User: The target ends in a leucine that lies against a light-chain loop of my antibody Fv. It is a large polyvalent protein associated domain-containing protein from Oscillospiraceae, possibly just one domain.

Target: MILTINEDAYRFKTLSEFKSSMSRGGDVEFKWKGTDYTLSSIWPNEKMKFSIGPCTRVEKDCTVYDTVDELLEYKVGGDRLRDIITQAEIIDRTL

Starting Fv: VH: QVQLQQSGAELARPGASVKLSCKASGYTFTTYSINWVKQRTGQGLEWIGEIVLFIDDTYYNEKFKGKATLTADKSSSTAYMQLSSLTSEDSAVYFCTRLNVFGNSFDFRLDYWGQGTLVTVSA VL: QAVVTQESALTTSPGETVTLTCRSSTGAIRELQRVNWVQEKPDHLFTGLIGGTFNRVPGVPARFSGSLIGDKAALTITGAQTEDEAIYFCALPYREDWVFGGGTKLTVL

Predicted complex (target, then binder):
């Protein structure tokens, strides 16, 4: 399927690519073990921080981190984000 | 009011270097990024690179690695682009533009543009 | 490398609705692609119109709107005016780069 070939464009190929994208204000919507997660840069008091949590139709429970390195320790269904983000299904992201 | 004021036109010889400036005013310089864009006559826009002031890092289009070097002086709110080893292919108008990551939710906007700096490389 | 494709030229008339499109070679443009629309007027006067695919830059007239139509991003001018005659570029980030389309020259007659 031609559209399937282009889906590889969304995947983070390396942690370095992920860190770069997040540090530049990128956003990610990804799926891991059947649950959708939303990851966003946010700017409380004009300071960049990172918000991550399950993406649902009800209000989500979000965790906020000061740095990408701290964000990478977030537990996604018991797995660390750093260990799974290059394997996760990316539903959408800032490329 | 946000303003990006670029330095004046440059006339250079092949092999030389030029350093262009982009002075920002009307906003907090260190909480945004500055992107640089090339426009040759009769051609579209090419992204050169970005200096991201809030993380102190730079990113380059692969085509311009080794050609362009992006720096900034936070105390004067000025971004710089140095072009090295000039050839006639570098003759173009060069723009700086601000990437706004604030504003109304998820606004990645190249909202304000400098007036452009003409670089002419005489063969 | 991604290629961003736009109509090379479009003609409209004052008061009409015109839609410019932006297609990416990497696939369908989705909400988080953060498409930008930029207007170029003579001489090299660039103005940001839309960022984040949908969001007008403050001060941009309400007749400009950004959207997604099928696999493409779109800039719609509802009730075009003669001053809207310009070149319109779309841009989107891809793999740490910003990629610009070739631009659409809009003529308003």
């Amino acid at each position: 399927m031609i559209l399937t070939i282009n889906e590889d464009a969304y995947r983070f190929k390396t942690l370095s690519e992920f860190k770069s994208s997040m540090s530049r204000g990128g956003d990610v919507e990804f799926k891991w073990k059947g649950t959708d997660y939303t990851l966003s840069s946010i700017w409380p008091n004009e300071k960049m921080k990172f918000s991550i949590g399950p993406c649902t139709r009800v209000e989500k429970d979000c965790t906020v981190y000061d740095t990408v390195d701290e964000l990478l320790e977030y537990k996604v269904g018991g797995d660390r984000l750093r260990d799974i983000i290059t394997q996760a299904e990316i539903i959408d992201r800032t490329l | 009011q946000v303003q990006l004021q670029q330095s004046g036109a440059e006339l250079a010889r092949p092999g030389a270097s030029v350093k262009l400036s982009c002075k920002a005013s009307g906003y907090t310089f260190t909480t945004y990024s500055i992107n640089w864009v090339k426009q040759r006559t009769g051609q579209g826009l090419e992204w050169i690179g970005e200096i991201v002031l809030f993380i102190d890092d730079t990113y380059y289009n692969e085509k311009f690695k080794g050609k362009a070097t992006l720096t900034a002086d936070k105390s004067s709110s000025t971004a710089y682009m140095q072009l090295s080893s000039l050839t006639s292919e570098d003759s173009a108008v060069y723009f700086c533009t601000r990437l706004n990551v604030f504003g109304n939710s998820f606004d990645f906007r190249l909202d304000y543009w400098g007036q452009g700096t003409l670089v002419t490389v005489s063969a | 490398q991604a290629v961003v494709t736009q109509e090379s030229a479009l003609t409209t008339s004052p008061g009409e609705t015109v839609t410019l499109t932006c297609r990416s070679s990497t696939g369908a443009i989705r909400e988080l692609q953060r498409v930008n629309w930029v207007q170029e007027k003579p001489d090299h006067l660039f103005t940001g119109l839309i960022g984040g695919t949908f969001n007008r830059v403050p001060g941009v007239p309400a007749r400009f709107s950004g959207s997604l139509i099928g696999d493409k991003a779109a800039l719609t001018i509802t009730g075009a005016q003669t001053e809207d005659e310009a070149i319109y570029f779309c841009a989107l980030p891809y793999r740490e780069d910003w990629v610009f389309g070739g631009g659409t020259k809009l003529t308003v007659l």

Expert: That is target Leu95, numbering sequentially along each chain. All structures and binding effects here come from prediction, not measurement.

User: Heavy-chain Glu50 in CDR-H2 forms a salt bridge with target Arg24. What does p.Glu50Gln do to affinity?

Expert: Nothing meaningful; predicted affinity holds steady. Gln50 only grazes Arg24, so the bridge seems dispensable. The starting design remains the running best.

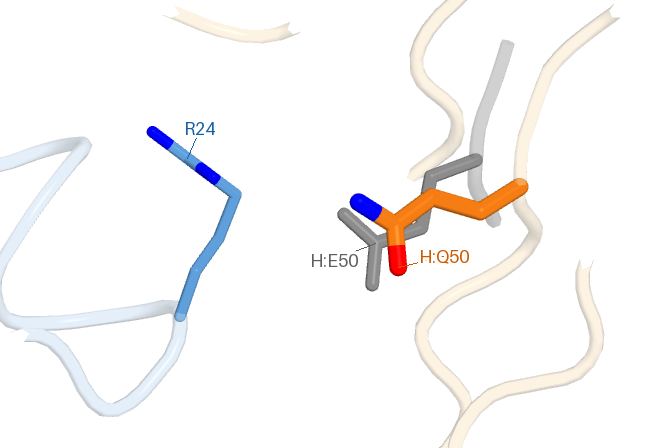
Heavy-chain p.Glu50Gln beside target Arg24, with the old side chain gray, the new one orange and target residues blue. Here and below, any dashes link polar atoms that lie close in one sampled model; only those that persist from model to model count as bonds in the text.

User: Heavy-chain Thr31 in CDR-H1 brushes target Trp43 and Glu46, while Arg109 in CDR-H3 has no lasting contact. Does p.Thr31Arg + p.Arg109Ala reduce affinity?

Expert: No, it raises predicted affinity and becomes the running best. Arg31 forms a salt bridge with Glu46 and hydrogen-bonds to its backbone; Ala109 makes no steady contact. Charge pairing may help, but neither mutation is tested alone.

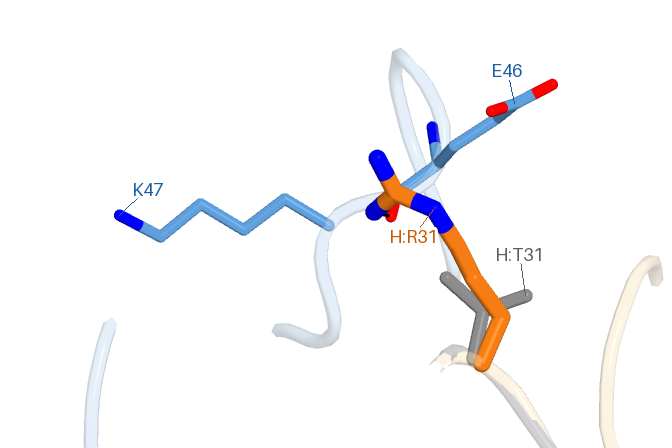
Heavy-chain p.Thr31Arg with target Glu46 and Lys47.

User: Heavy-chain Phe54 in CDR-H2 rests against target Trp43 and Met48. In which direction does p.Phe54Trp push binding?

Expert: Upward, in the predictions, and it is carried forward. Trp54 keeps both contacts, reaches target Arg24 and hydrogen-bonds to the Ser23 backbone. The indole probably helps by offering more surface and a hydrogen-bond donor.

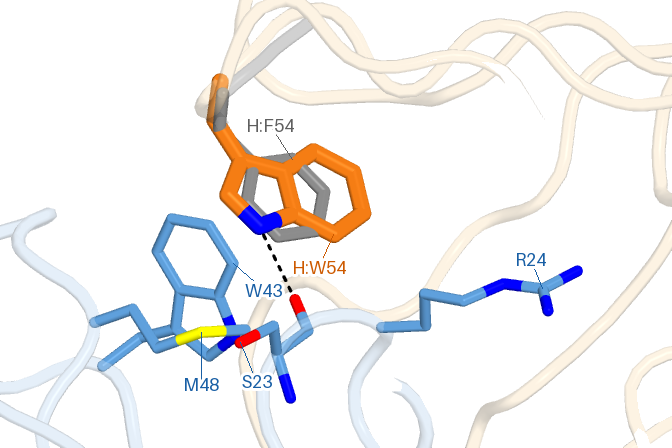
Heavy-chain p.Phe54Trp with target Ser23, Arg24, Trp43 and Met48.

User: In CDR-L3, light-chain Arg95 pairs with target Glu17 and bonds to the backbone of Asp8, Ala9 and Arg11. Light-chain Glu96 bonds to target Ser20 and Arg24. What happens with p.Arg95Met + p.Glu96Trp?

Expert: Predicted affinity falls. Met95 retains only a backbone bond to target Leu95. Trp96 gains contacts, including target Ser21 and Thr94, but these may not repay the lost polar network.

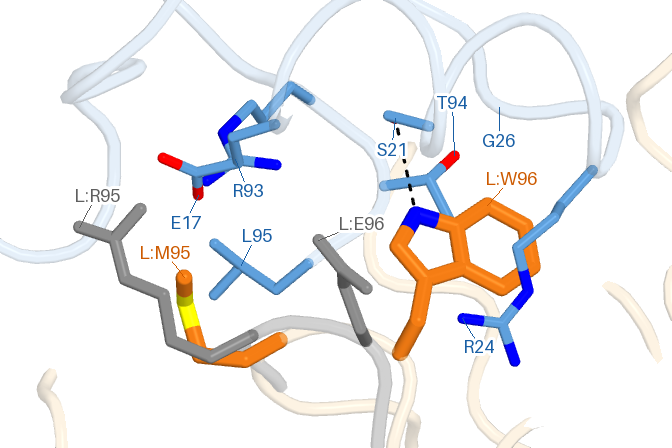
Light-chain p.Arg95Met + p.Glu96Trp with target Glu17, Ser21, Arg24 and Leu95.

User: Heavy-chain Tyr59 in CDR-H2 lies against target Ser20 and Arg24. Does p.Tyr59Leu leave affinity intact?

Expert: No, predicted affinity drops. Leu59 keeps Arg24 but loses Ser20, suggesting that tyrosine's reach matters.

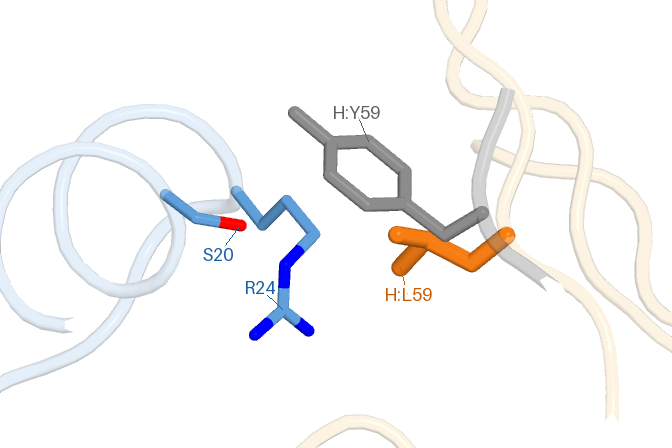
Heavy-chain p.Tyr59Leu with target Ser20 and Arg24.

User: Light-chain Tyr94 in CDR-L3 leans on target Leu95. Does p.Tyr94Arg make the binder stick better?

Expert: No, modelled binding worsens. Arg94 hardly reaches the leucine, which probably suits an aromatic face better than a flexible, charged chain.

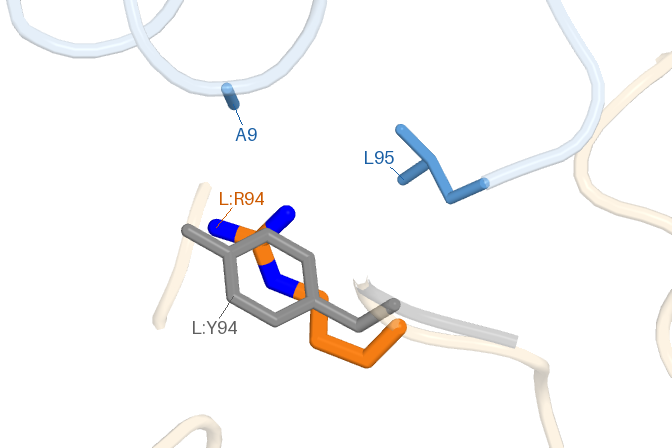
Light-chain p.Tyr94Arg with target Ala9 and Leu95.

User: Light-chain Leu32 in CDR-L1 nestles among target Asp27, Val28, Glu29, Asp92 and Arg93, with backbone bonds to Asp92 and Thr94. What does light-chain p.Leu32Met + heavy-chain p.Tyr59His, at the tyrosine touching Ser20 and Arg24, do to affinity?

Expert: It lowers predicted affinity. Met32 loses Glu29 and the Thr94 bonds, while His59, like leucine before it, misses Ser20. Either could be responsible.

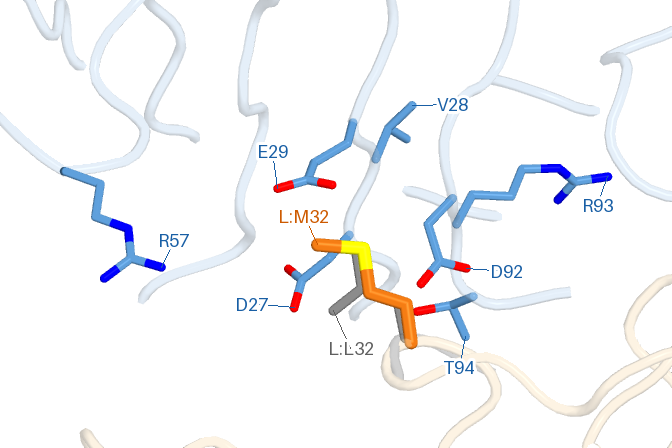
Light-chain p.Leu32Met with target Asp27, Val28, Glu29, Asp92, Arg93 and Thr94.

User: Heavy-chain Trp54 touches target Ser23, Arg24, Trp43 and Met48. Does p.Trp54Leu reduce affinity?

Expert: Yes, the predicted loss is large. Leu54 retains only Trp43 and Met48. Phenylalanine touches those two as well, so the contacts explain only part of the loss, but a large aromatic seems preferred.

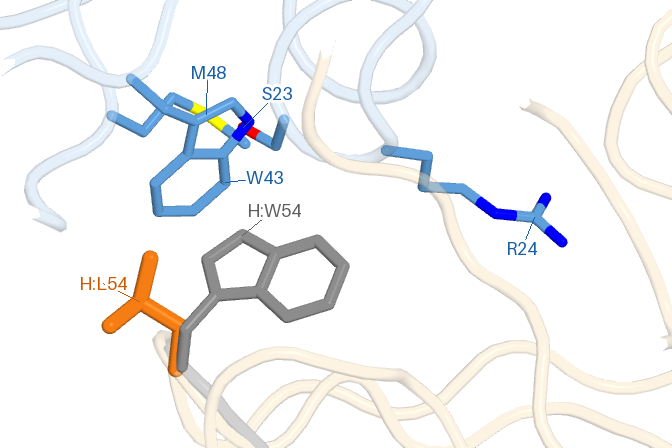
Heavy-chain p.Trp54Leu with target Ser23, Arg24, Trp43 and Met48.

User: Light-chain Arg30 in CDR-L1 contacts target Ile5, Tyr10 and Asp92, and bonds to the Ile91 backbone. Which way does p.Arg30Thr push binding?

Expert: Sharply downward, by prediction. Thr30 hydrogen-bonds to Asp92 but loses the other partners. Arginine's length and flat, charged tip probably suit a gap flanked by an aromatic ring and an acid.

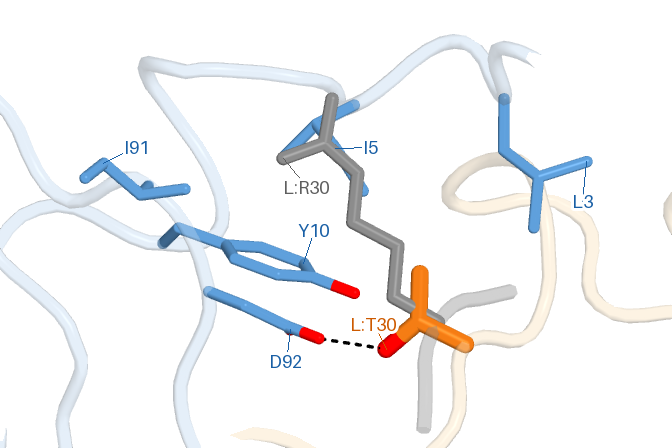
Light-chain p.Arg30Thr with target Ile5, Tyr10, Ile91 and Asp92.

User: Next door, light-chain Glu31 makes a backbone hydrogen bond with target Asp92. What happens with p.Glu31Pro?

Expert: Predicted affinity holds steady, and the running best is unchanged. Proline lacks a backbone NH and only skims Asp92, so that bond appears expendable.

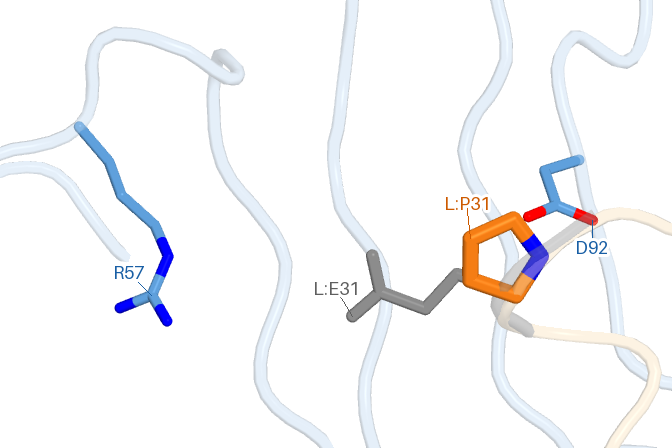
Light-chain p.Glu31Pro with target Arg57 and Asp92.

User: Light-chain Glu96 hydrogen-bonds to target Ser20 and holds Arg24 through a salt bridge and a backbone bond. Does p.Glu96Gly leave affinity intact?

Expert: No, predicted affinity actually increases, making this the running best. Gly96 keeps only the backbone bond to Arg24. The contacts don't explain the gain; glycine may ease strain in the loop.

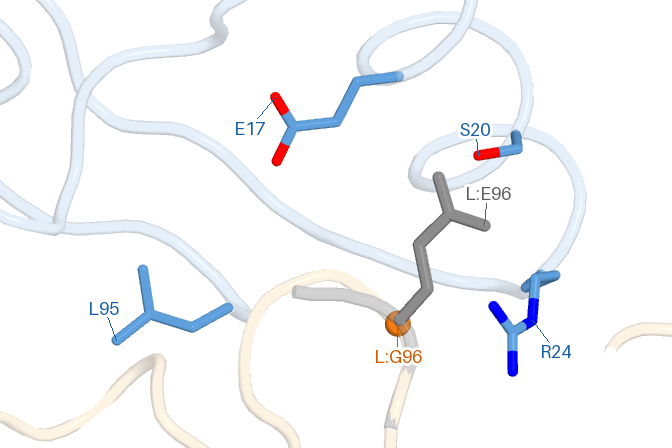
Light-chain p.Glu96Gly with target Glu17, Ser20, Arg24 and Leu95.

User: Light-chain Arg30 now touches target Tyr10 and Asp92, and light-chain Arg95 engages target Ala9, Arg11, Lys13 and Glu17. Does p.Arg30Tyr + p.Arg95Ser improve binding?

Expert: No, predicted binding is far worse. Tyr30 scarcely meets Asp92, and Ser95 makes just a backbone bond to target Leu95. Both arginine networks disappear, though their shares of the loss cannot be separated.

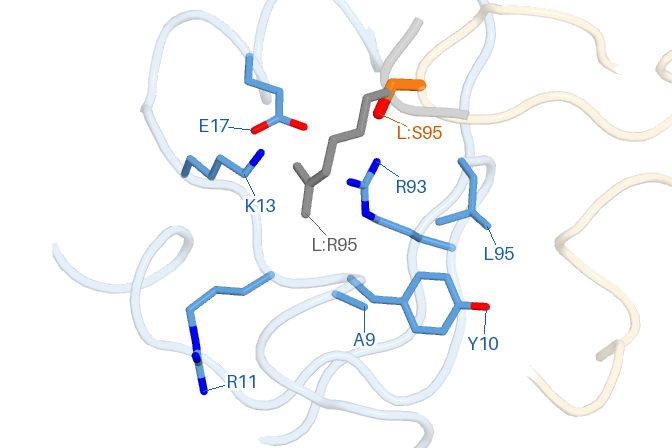
Light-chain p.Arg95Ser with target Ala9, Arg11, Lys13, Glu17 and Leu95.

User: Heavy-chain Phe108 in CDR-H3 covers target Gly25 and Thr94. What does p.Phe108Ala do to affinity?

Expert: It lowers it, in the model. Ala108 holds no steady contact, probably leaving a gap where the ring lay against the glycine's exposed backbone.

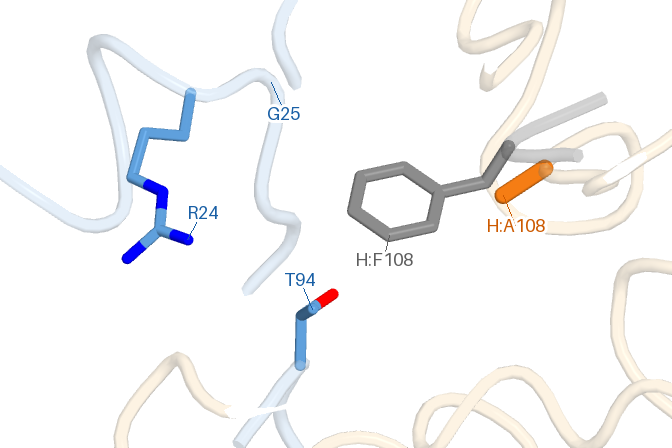
Heavy-chain p.Phe108Ala with target Arg24, Gly25 and Thr94.

User: Heavy-chain Val101 in CDR-H3 touches target Trp43 and makes a backbone bond with it. Light-chain Leu32 still sits between the target stretches around Val28 and Arg93. Does heavy-chain p.Val101Ile + light-chain p.Leu32Phe reduce affinity?

Expert: Yes, predicted affinity declines. Ile101 still touches Trp43 but loses the bond, and Phe32 loses target Glu29 and the bonds to Asp92 and Thr94. Extra bulk at either position may displace the backbone.

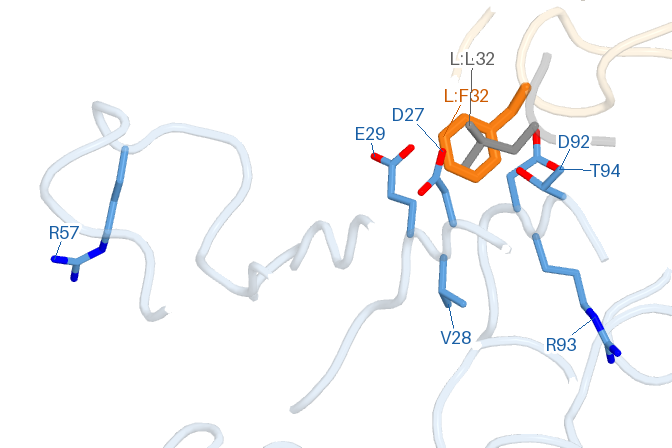
Light-chain p.Leu32Phe with target Asp27, Val28, Glu29, Asp92, Arg93 and Thr94.

User: Heavy-chain Gly103 in CDR-H3 grazes target Trp43, and light-chain Ala28 in CDR-L1 makes a backbone bond with target Tyr10. In which direction does heavy-chain p.Gly103Ser + light-chain p.Ala28Leu push binding?

Expert: Nowhere; predicted binding stays put, and neither mutation is kept. Ser103 has no lasting contact, while Leu28 exchanges the Tyr10 bond for contact with target Leu3, perhaps an even trade.

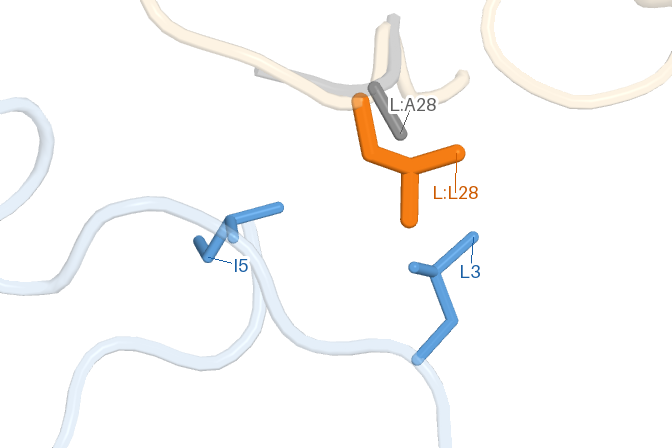
Light-chain p.Ala28Leu with target Leu3 and Ile5.

User: Which design comes out best overall?

Expert: The one carrying heavy-chain p.Thr31Arg + p.Phe54Trp + p.Arg109Ala and light-chain p.Glu96Gly. It is predicted to bind far better than the start, with a confidently modelled interface.

Its sequence: VH: QVQLQQSGAELARPGASVKLSCKASGYTFTRYSINWVKQRTGQGLEWIGEIVLWIDDTYYNEKFKGKATLTADKSSSTAYMQLSSLTSEDSAVYFCTRLNVFGNSFDFALDYWGQGTLVTVSA VL: QAVVTQESALTTSPGETVTLTCRSSTGAIRELQRVNWVQEKPDHLFTGLIGGTFNRVPGVPARFSGSLIGDKAALTITGAQTEDEAIYFCALPYRGDWVFGGGTKLTVL

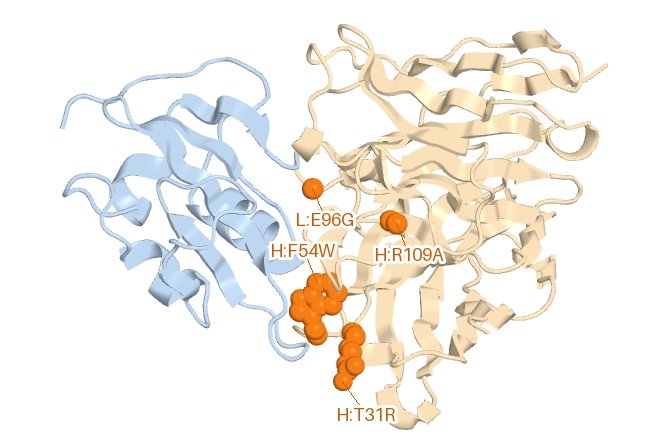
The final complex, with the target pale blue, the binder pale orange and side chains that differ from the start as orange spheres.

User: What does this target want from a binder?

Expert: On the heavy chain, the predictions favor aromatics: Trp54 across target Ser23, Arg24, Trp43 and Met48, Tyr59 reaching Ser20, and Phe108 over Gly25 and Thr94. Heavy-chain Arg31 facing target Glu46 looks useful, though it comes paired with Ala109.

On the light chain, they favor Arg30 between target Tyr10 and Asp92, Tyr94 against the terminal leucine, and glycine over glutamate at position 96. Light-chain Arg95, pairing with target Glu17, and Leu32, bonding along the target's tail, also look worth keeping, although both are changed only in double variants.

They argue against shrinking those aromatics or replacing those light-chain arginines, most clearly at heavy-chain 54 and light-chain 30. Nor does every polar contact deserve protection: either salt bridge to target Arg24 can go individually without a predicted penalty.